Design review of a minibinder against a bacterial SnoaL-like protein

The target was a bacterial SnoaL-like domain-containing protein, possibly represented by just one domain.

Target sequence: MDLVQRIQLLEDREKIKELRATYCFLVDDDQYTELVNDHFTLDSGCDFRSRMTGFEPMVSKGREQILSFFQEVVASLLKDMTHTTHNHRIIIDGNQASGDCYFELTAREANSSVPMVGAGRYHDEYQKVGDTWQFSRRNADIFHIVPLNQGW

Starting binder, 92 residues: DEELERRLKSIIRLGRIILKQVDKAIKEIENQEEGELAAEAAAAFQRSLYQRFMDRVEELKEDLSDDDREELEELAEEVEKGYKRFQKAIAQ

Here is the predicted structure of the unmutated complex.
């Protein structure tokens, strides 16, 4: 692999990490239309799962269902969110990539304002579109989202 | 119109998710598969989803055709019954 190719892989890796960060900012700022239209591919998907009591897998296919998931489910559960991603593992293969990371969050429960904490993992697939990267999949395994004062 | 139909599909999807989740949660609580903390977190989760669903039903129903409104109200009744069963299960 020549020097130009090595530099391009490093740049692509950093762009994917920035995409992961942009997701967090846009979700936390309730900018769901921008998130979905600018950072998810047309035929993208999400699969959000948890071992929390009663949690049914939430599968969204395409931008319309992903947007509805954020607007109806995420916004109804949490407000004042700060969430972050860590421990990035990324594999790049040309214009496609995959990877995982941990996430952690603090928030308030949307109706009661009770302080909440959460953690989980994202398992992602990405597509290069022009000189940018977009999610083609974002799957989540949510370990917990619980009241801070109760613990886990 | 297209926007109204999109909102209706979204609300129906949310209502069906709530029904599946309350049934699953009731079984898990009754089988003592999670601790008391897990049940409390589930209660907050389901209350927020239920409240969002009922708010959306109220917002949309006056704009719907009579047939669509009747179907949505039937779903809302089913969701309310399921949520009340869930509330009883967590009170034990």
């Amino acid at each position: 692999m020549d020097l130009v190719q090595r530099i391009q892989l490093l740049e692509d890796r950093e762009k994917i990490k920035e995409l992961r960060a942009t997701y967090c900012f846009l979700v936390d700022d309730d900018q769901y239309t921008e998130l979905v239209n600018d950072h998810f591919t047309l035929d993208s998907g999400c699969d959000f799962r948890s071992r929390m009591t009663g949690f049914e897998p939430m599968v969204s296919k395409g931008r319309e269902q992903i947007l509805s998931f954020f607007q109806e489910v995420v916004a109804s559960l949490l407000k004042d969110m700060t969430h972050t991603t860590h421990n990035h593992r990324i594999i790049i293969d040309g214009n496609q990539a995959s990877g995982d990371c941990y996430f952690e969050l603090t928030a308030r429960e949307a109706n009661s304002s009770v302080p909440m904490v959460g953690a989980g993992r994202y398992h992602d697939e990405y597509q290069k579109v022009g000189d940018t990267w977009q999610f083609s999949r974002r799957n989540a395994d949510i370990f917990h989202i619980v009241p801070l004062n109760q613990g886990w | 119109d297209e926007e109204l139909e999109r909102r209706l599909k979204s609300i129906i999807r949310l209502g069906r998710i709530i029904l599946k989740q309350v049934d699953k949660a009731i079984k898990e609580i009754e089988n003592q598969e999670e601790g008391e903390l897990a049940a409390e977190a589930a209660a907050a989760f389901q209350r927020s989803l239920y409240q969002r669903f009922m708010d959306r039903v109220e917002e949309l129903k006056e704009d719907l055709s009579d047939d669509d409104r009747e179907e949505l109200e039937e779903l809302a009744e089913e969701v309310e019954k399921g949520y009340k069963r869930f509330q009883k299960a967590i009170a034990q």

The site ran from a target loop at Met52 to Pro57, through a short strand, to a helical stretch from Glu64 to Leu77, with Asn111 and the C-terminal residues alongside. The binder met it with two helices. All structures and outcomes here were computed, and none was measured in a laboratory. Replacements always refer to the binder, and each variant was built on and compared with the current lead, initially the starting design.

Arg6Glu + Arg7Glu + Ala42Gly + Phe45Val was predicted to bind more weakly. The Phe45 ring had lain against target Phe55 and Leu77, whereas valine reached only Leu77. Gly42 hardly met target Thr53, position 6 left target Glu64, and binder Arg13 lost its hydrogen bonds. Reduced hydrophobic contact was one plausible cause.

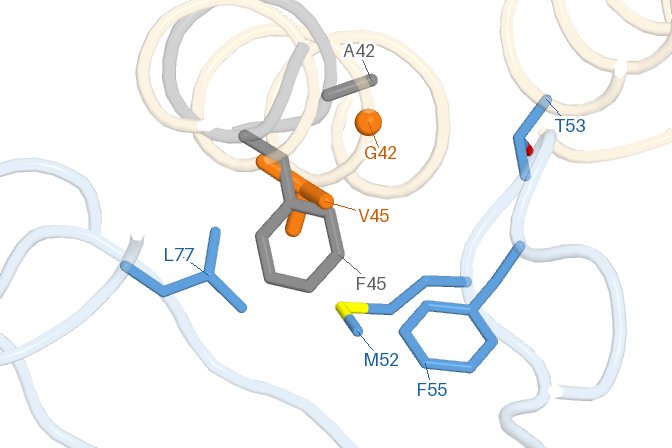
Phe45Val and Ala42Gly near target Thr53, Phe55 and Leu77, with old side chains gray, new ones orange and target residues blue. Only one of the repeated predictions is pictured each time, with dashes for its possible hydrogen bonds; a bond that most other predictions lack is treated as absent in the text.

Arg6Glu + Gln21Glu + Phe45Ile + Arg52Gln was expected to reduce affinity sharply, and no reliable complex emerged. Gln21 had hydrogen-bonded to the backbone of target Glu56, so glutamate there may have met charge repulsion. Glutamine also could not reproduce the salt bridge from Arg52 to target Glu72.

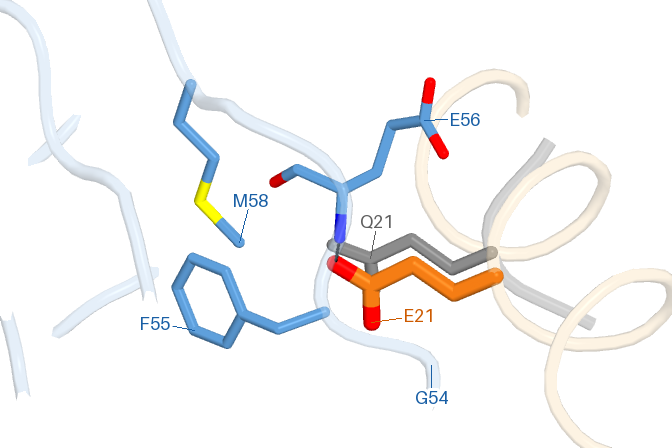
Gln21Glu beside target Gly54, Phe55 and Glu56.

Lys20Ala + Glu28Gln + Leu49Ala + Arg52Lys was far inferior by the score, with its placement uncertain. Alanines shortened the side chains that had rested on target Glu56 (Lys20) and on target Val73 and Leu77 (Leu49). Lysine kept the charge at 52 but lacked arginine's broad hydrogen-bonding group. No single replacement could be blamed.

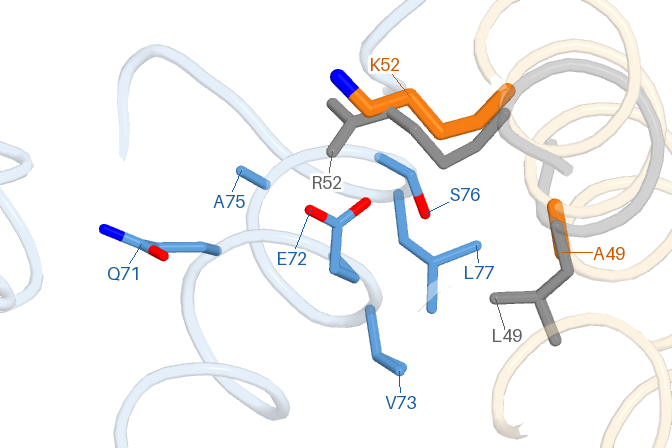
Arg52Lys and Leu49Ala near target Glu72, Val73 and Leu77.

For Arg13Met + Arg47Ser + Ser48Gln + Arg56Met, predicted binding was much weaker and the docking unreliable. The methionines could not supply Arg13's hydrogen bonds to target Val59, Ser60 and Gln65, or Arg56's salt bridge to target Glu72. Glutamine may also have crowded the spot where Ser48 bonded to target Glu109 and Asn111.

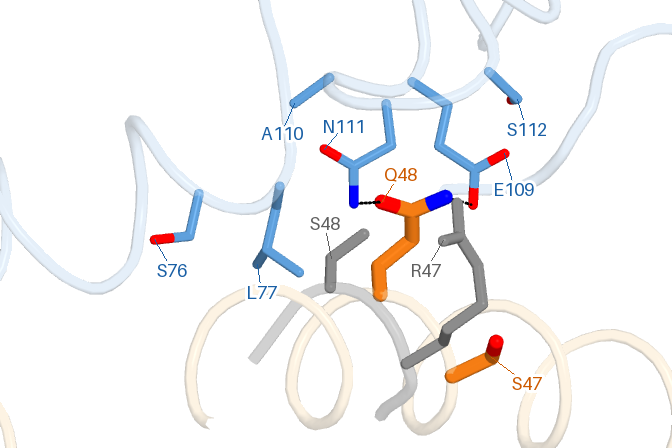
Ser48Gln and Arg47Ser near target Leu77, Glu109 and Asn111.

Arg52Tyr on its own was expected to reduce affinity. Tyrosine lay against target Glu72 and Ser76, but gave up arginine's salt bridge to Glu72 and its hydrogen bond to the target Gln71 backbone. Binder Arg56 lost its bridge to Glu72 too, suggesting that ring packing was a poor substitute for charge pairing here.

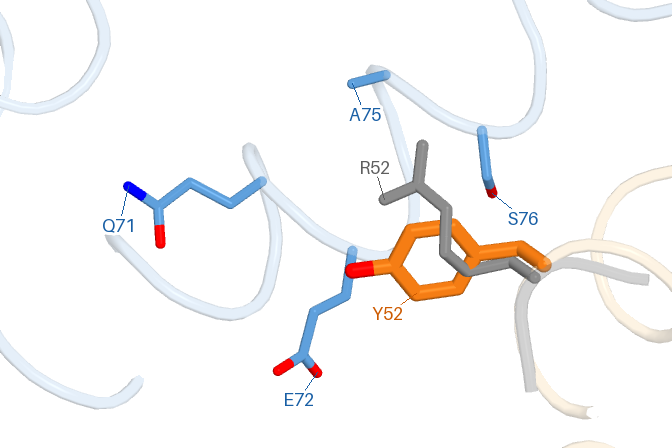
Arg52Tyr beside target Gln71, Glu72 and Ser76.

Leu14Thr + Arg47Ile was predicted to bind far more weakly and could not be placed with confidence. Leu14 had only grazed target Val73, and Arg47 target Glu109, so the contacts did not explain the drop. Both new residues were beta-branched and may have unsettled the binder's helices.

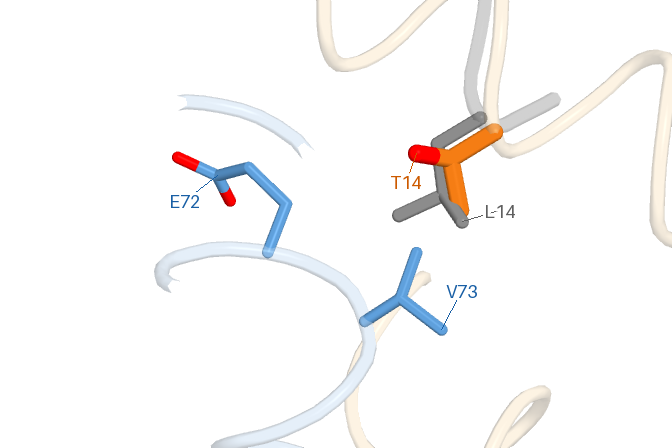
Leu14Thr near target Glu72 and Val73.

Ala41Met was expected to enhance affinity and became the current lead. Alanine, in the second helix, had made no lasting target contact, while methionine reached target Met116, Val146 and Pro147. The long, flexible side chain apparently covered an unused hydrophobic patch. Binder Glu34 also gained a hydrogen bond to target Thr53.

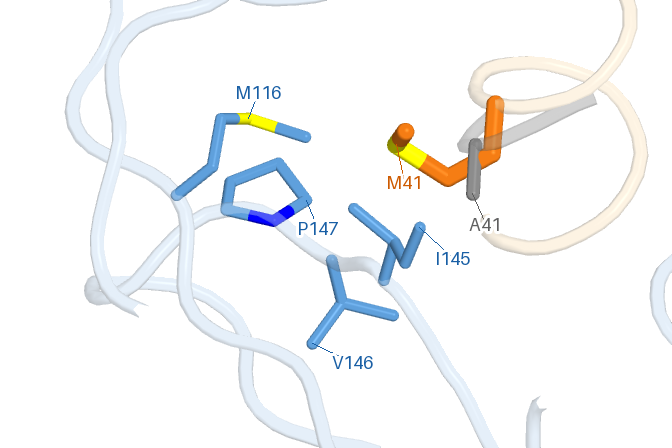
Ala41Met beside target Met116, Val146 and Pro147.

Ile17Leu + Lys20Asn + Gln21Glu + Glu40Phe proved far inferior by the score and yielded no dependable binding mode. Ile17 and Glu40 had made only marginal contacts. The other two replacements removed a positive charge and added a negative one beside target Glu56, which may have been the larger problem.

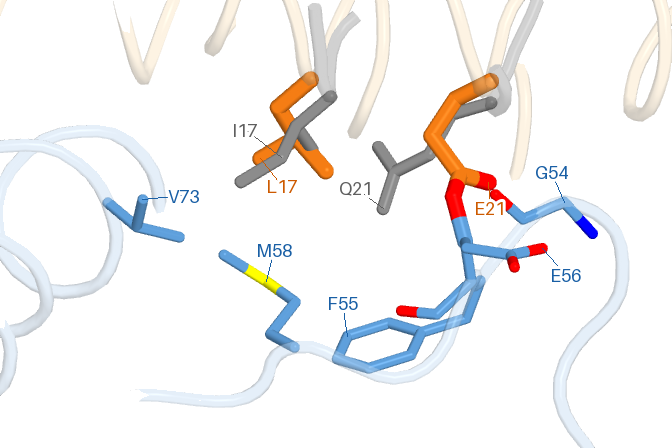
Gln21Glu and Ile17Leu near target Glu56, Met58 and Val73.

Gln21Asn + Glu34Ser was predicted to bind more tightly, and both replacements were carried forward. Asn21 kept the hydrogen bond to the target Glu56 backbone, and Ser34, in a binder loop, kept the one to target Thr53. Binder Lys24 gained contact with target Phe55, while binder Phe45 left target Met52. These small shifts did not clearly explain the gain.

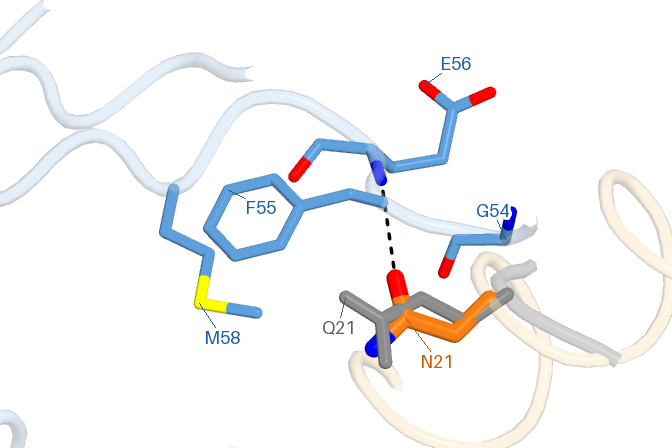
Gln21Asn beside target Gly54, Phe55 and Glu56.

With Lys20Arg + Leu49Gly, affinity was expected to fall. Glycine gave up leucine's packing on target Val73 and Leu77, and Arg20 only brushed target Glu56, where lysine had rested. The lost hydrophobic contact and glycine's poor helix propensity were plausible causes, although the replacements were not separated.

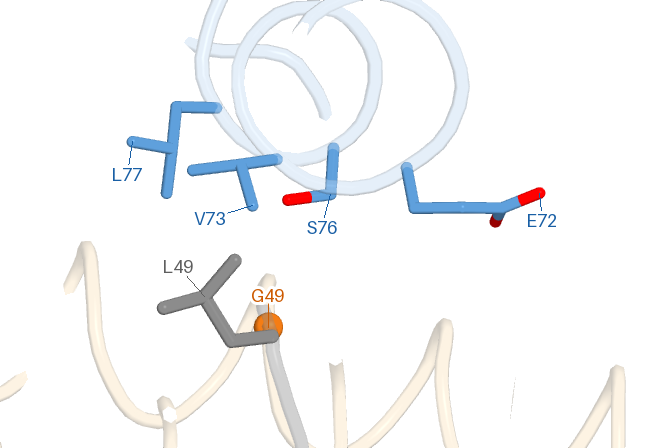
Leu49Gly near target Val73, Ser76 and Leu77.

Lys20Arg + Asn21Glu + Ser48Phe + Arg52Gln was predicted to bind much more weakly, with no trustworthy arrangement of the two chains. It put an acid next to target Glu56, removed a positive partner of target Glu72, and exchanged the serine bonded to target Glu109 and Asn111 for a bulky ring. Any of these could have contributed.

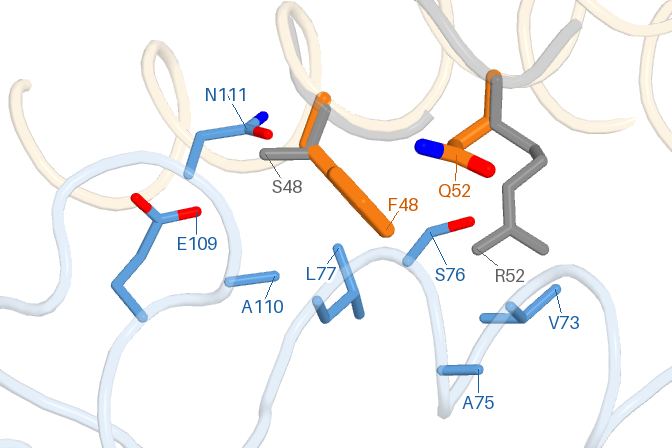
Ser48Phe and Arg52Gln, laid onto the current lead's pose, near target Ser76, Leu77 and Asn111.

Ala25Ser + Arg56Glu was expected to reduce affinity greatly, and its position on the target was unresolved. Ala25 had merely skimmed target Thr53 and Gly54. The likelier cause was the charge reversal at 56, which would turn a salt bridge with target Glu72 into repulsion.

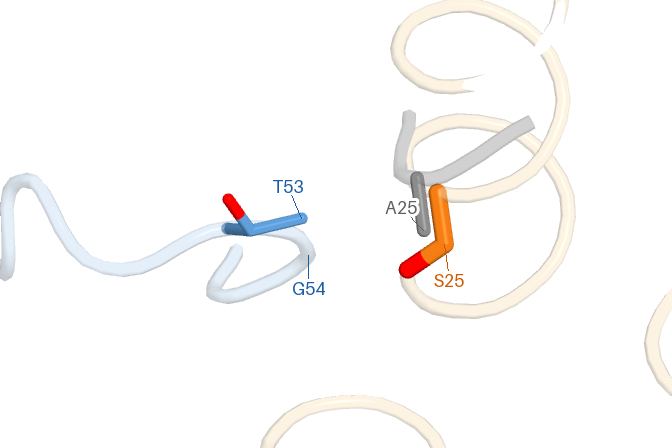
Ala25Ser near target Thr53 and Gly54.

Glu40Met left predicted affinity about the same and was not kept. Neither side chain held a steady target contact, so methionine apparently found nothing to cover, despite sitting next to binder Met41.

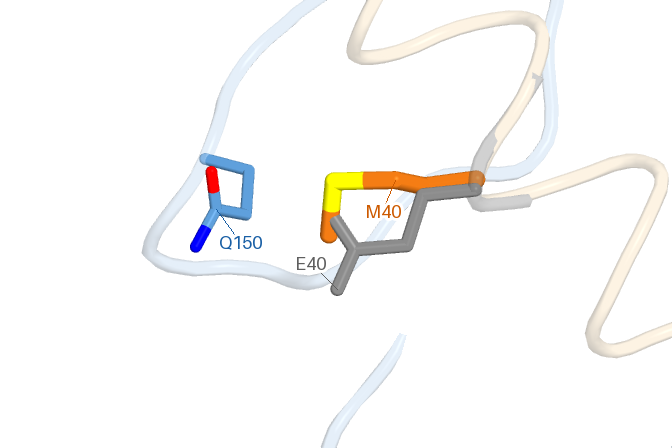
Glu40Met near target Gln150.

Ala38Asp was about level with the current lead by the score and was not adopted. Like alanine, aspartate sat at the very edge of contact with target Thr53 and made no hydrogen bond to it.

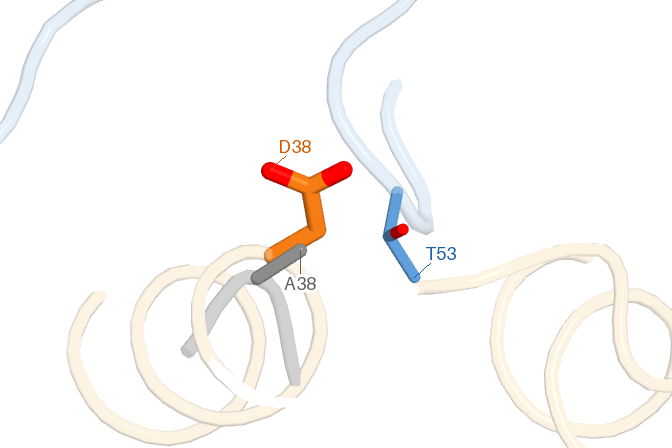
Ala38Asp near target Thr53.

Lys9Arg + Arg13Phe + Glu28Ala + Ala38Asp was superior by the score and became the current lead. Arg9 formed a salt bridge with target Glu64, which lysine had not engaged. Phe13 traded arginine's hydrogen bonds for packing on target Gln65, Ser68 and Phe69, and binder Leu14 and Ile17 settled against target Glu72 and Val73. Ala28 surrendered the hydrogen bond to the target Gly54 backbone, while Asp38 now bonded to the side chain and backbone of target Thr53. Since Ala38Asp alone had been neutral, removing the acid at 28 may have let it engage, but credit belonged to the set.

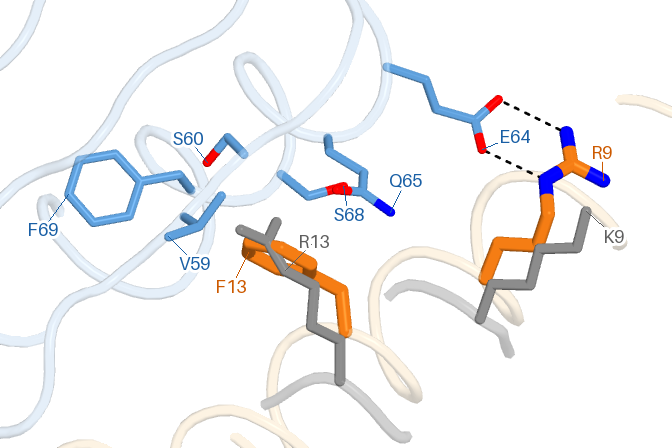
Arg13Phe and Lys9Arg near target Glu64, Gln65, Ser68 and Phe69.

Ala28Asn + Asp38Phe was predicted to bind far more weakly. Asn28 rested on target Thr53, but Phe38 lost aspartate's hydrogen bonds to that residue and its contact with target Met52. Binder Lys24 also lost a salt bridge to target Glu56. Alanine had been tolerated at 38 earlier, so the ring's bulk may have mattered as well as the missing bonds.

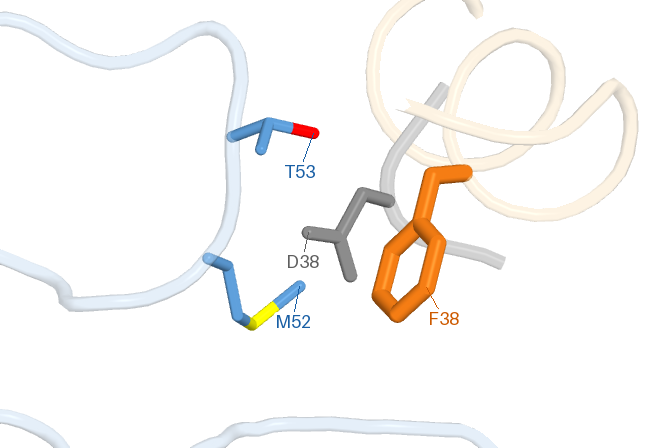
Asp38Phe near target Met52 and Thr53.

The best design overall carried Lys9Arg + Arg13Phe + Gln21Asn + Glu28Ala + Glu34Ser + Ala38Asp + Ala41Met. It was predicted to bind far more tightly than the starting design, with a confidently modelled interface.

Final sequence: DEELERRLRSIIFLGRIILKNVDKAIKAIENQESGELDAEMAAAFQRSLYQRFMDRVEELKEDLSDDDREELEELAEEVEKGYKRFQKAIAQ

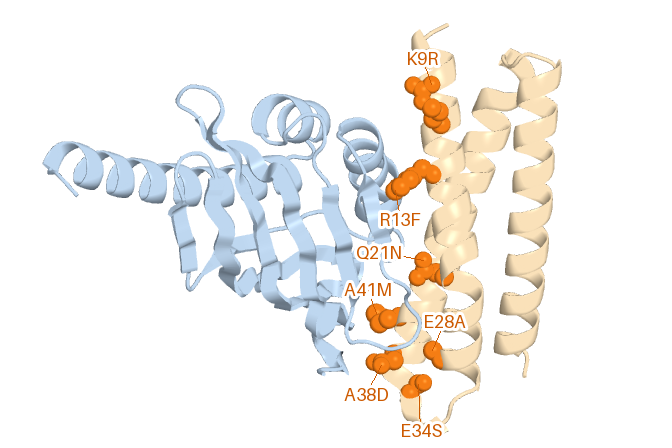
The final complex, with the target pale blue, the binder pale orange and side chains that differ from the start as orange spheres.

The predictions favored a hydrophobic center on the binder: Met41 against target Met52, Val146 and Pro147, Phe45 against target Phe55, Met58 and Leu77, Leu49 against target Val73 and Leu77, and Phe13 against target Phe69. Around it they favored positive side chains facing the target's acids, with Arg52 and Arg56 at Glu72, Arg9 at Glu64, and Lys20 and Lys24 at Glu56. Compact hydrogen-bonding residues suited the polar edges, with binder Asn21 at the target Glu56 backbone, Ser34 and Asp38 at target Thr53, and Ser48 at target Asn111.

They disfavored acids at binder positions 21 and 56, smaller side chains at 45 and 49, larger ones at 48, a ring at 38, threonine at 14 paired with isoleucine at 47, and every tested substitute for Arg52. Most of these preferences were inferred from combined replacements. The clearest, each tested alone, were for methionine over alanine at 41 and arginine over tyrosine at 52.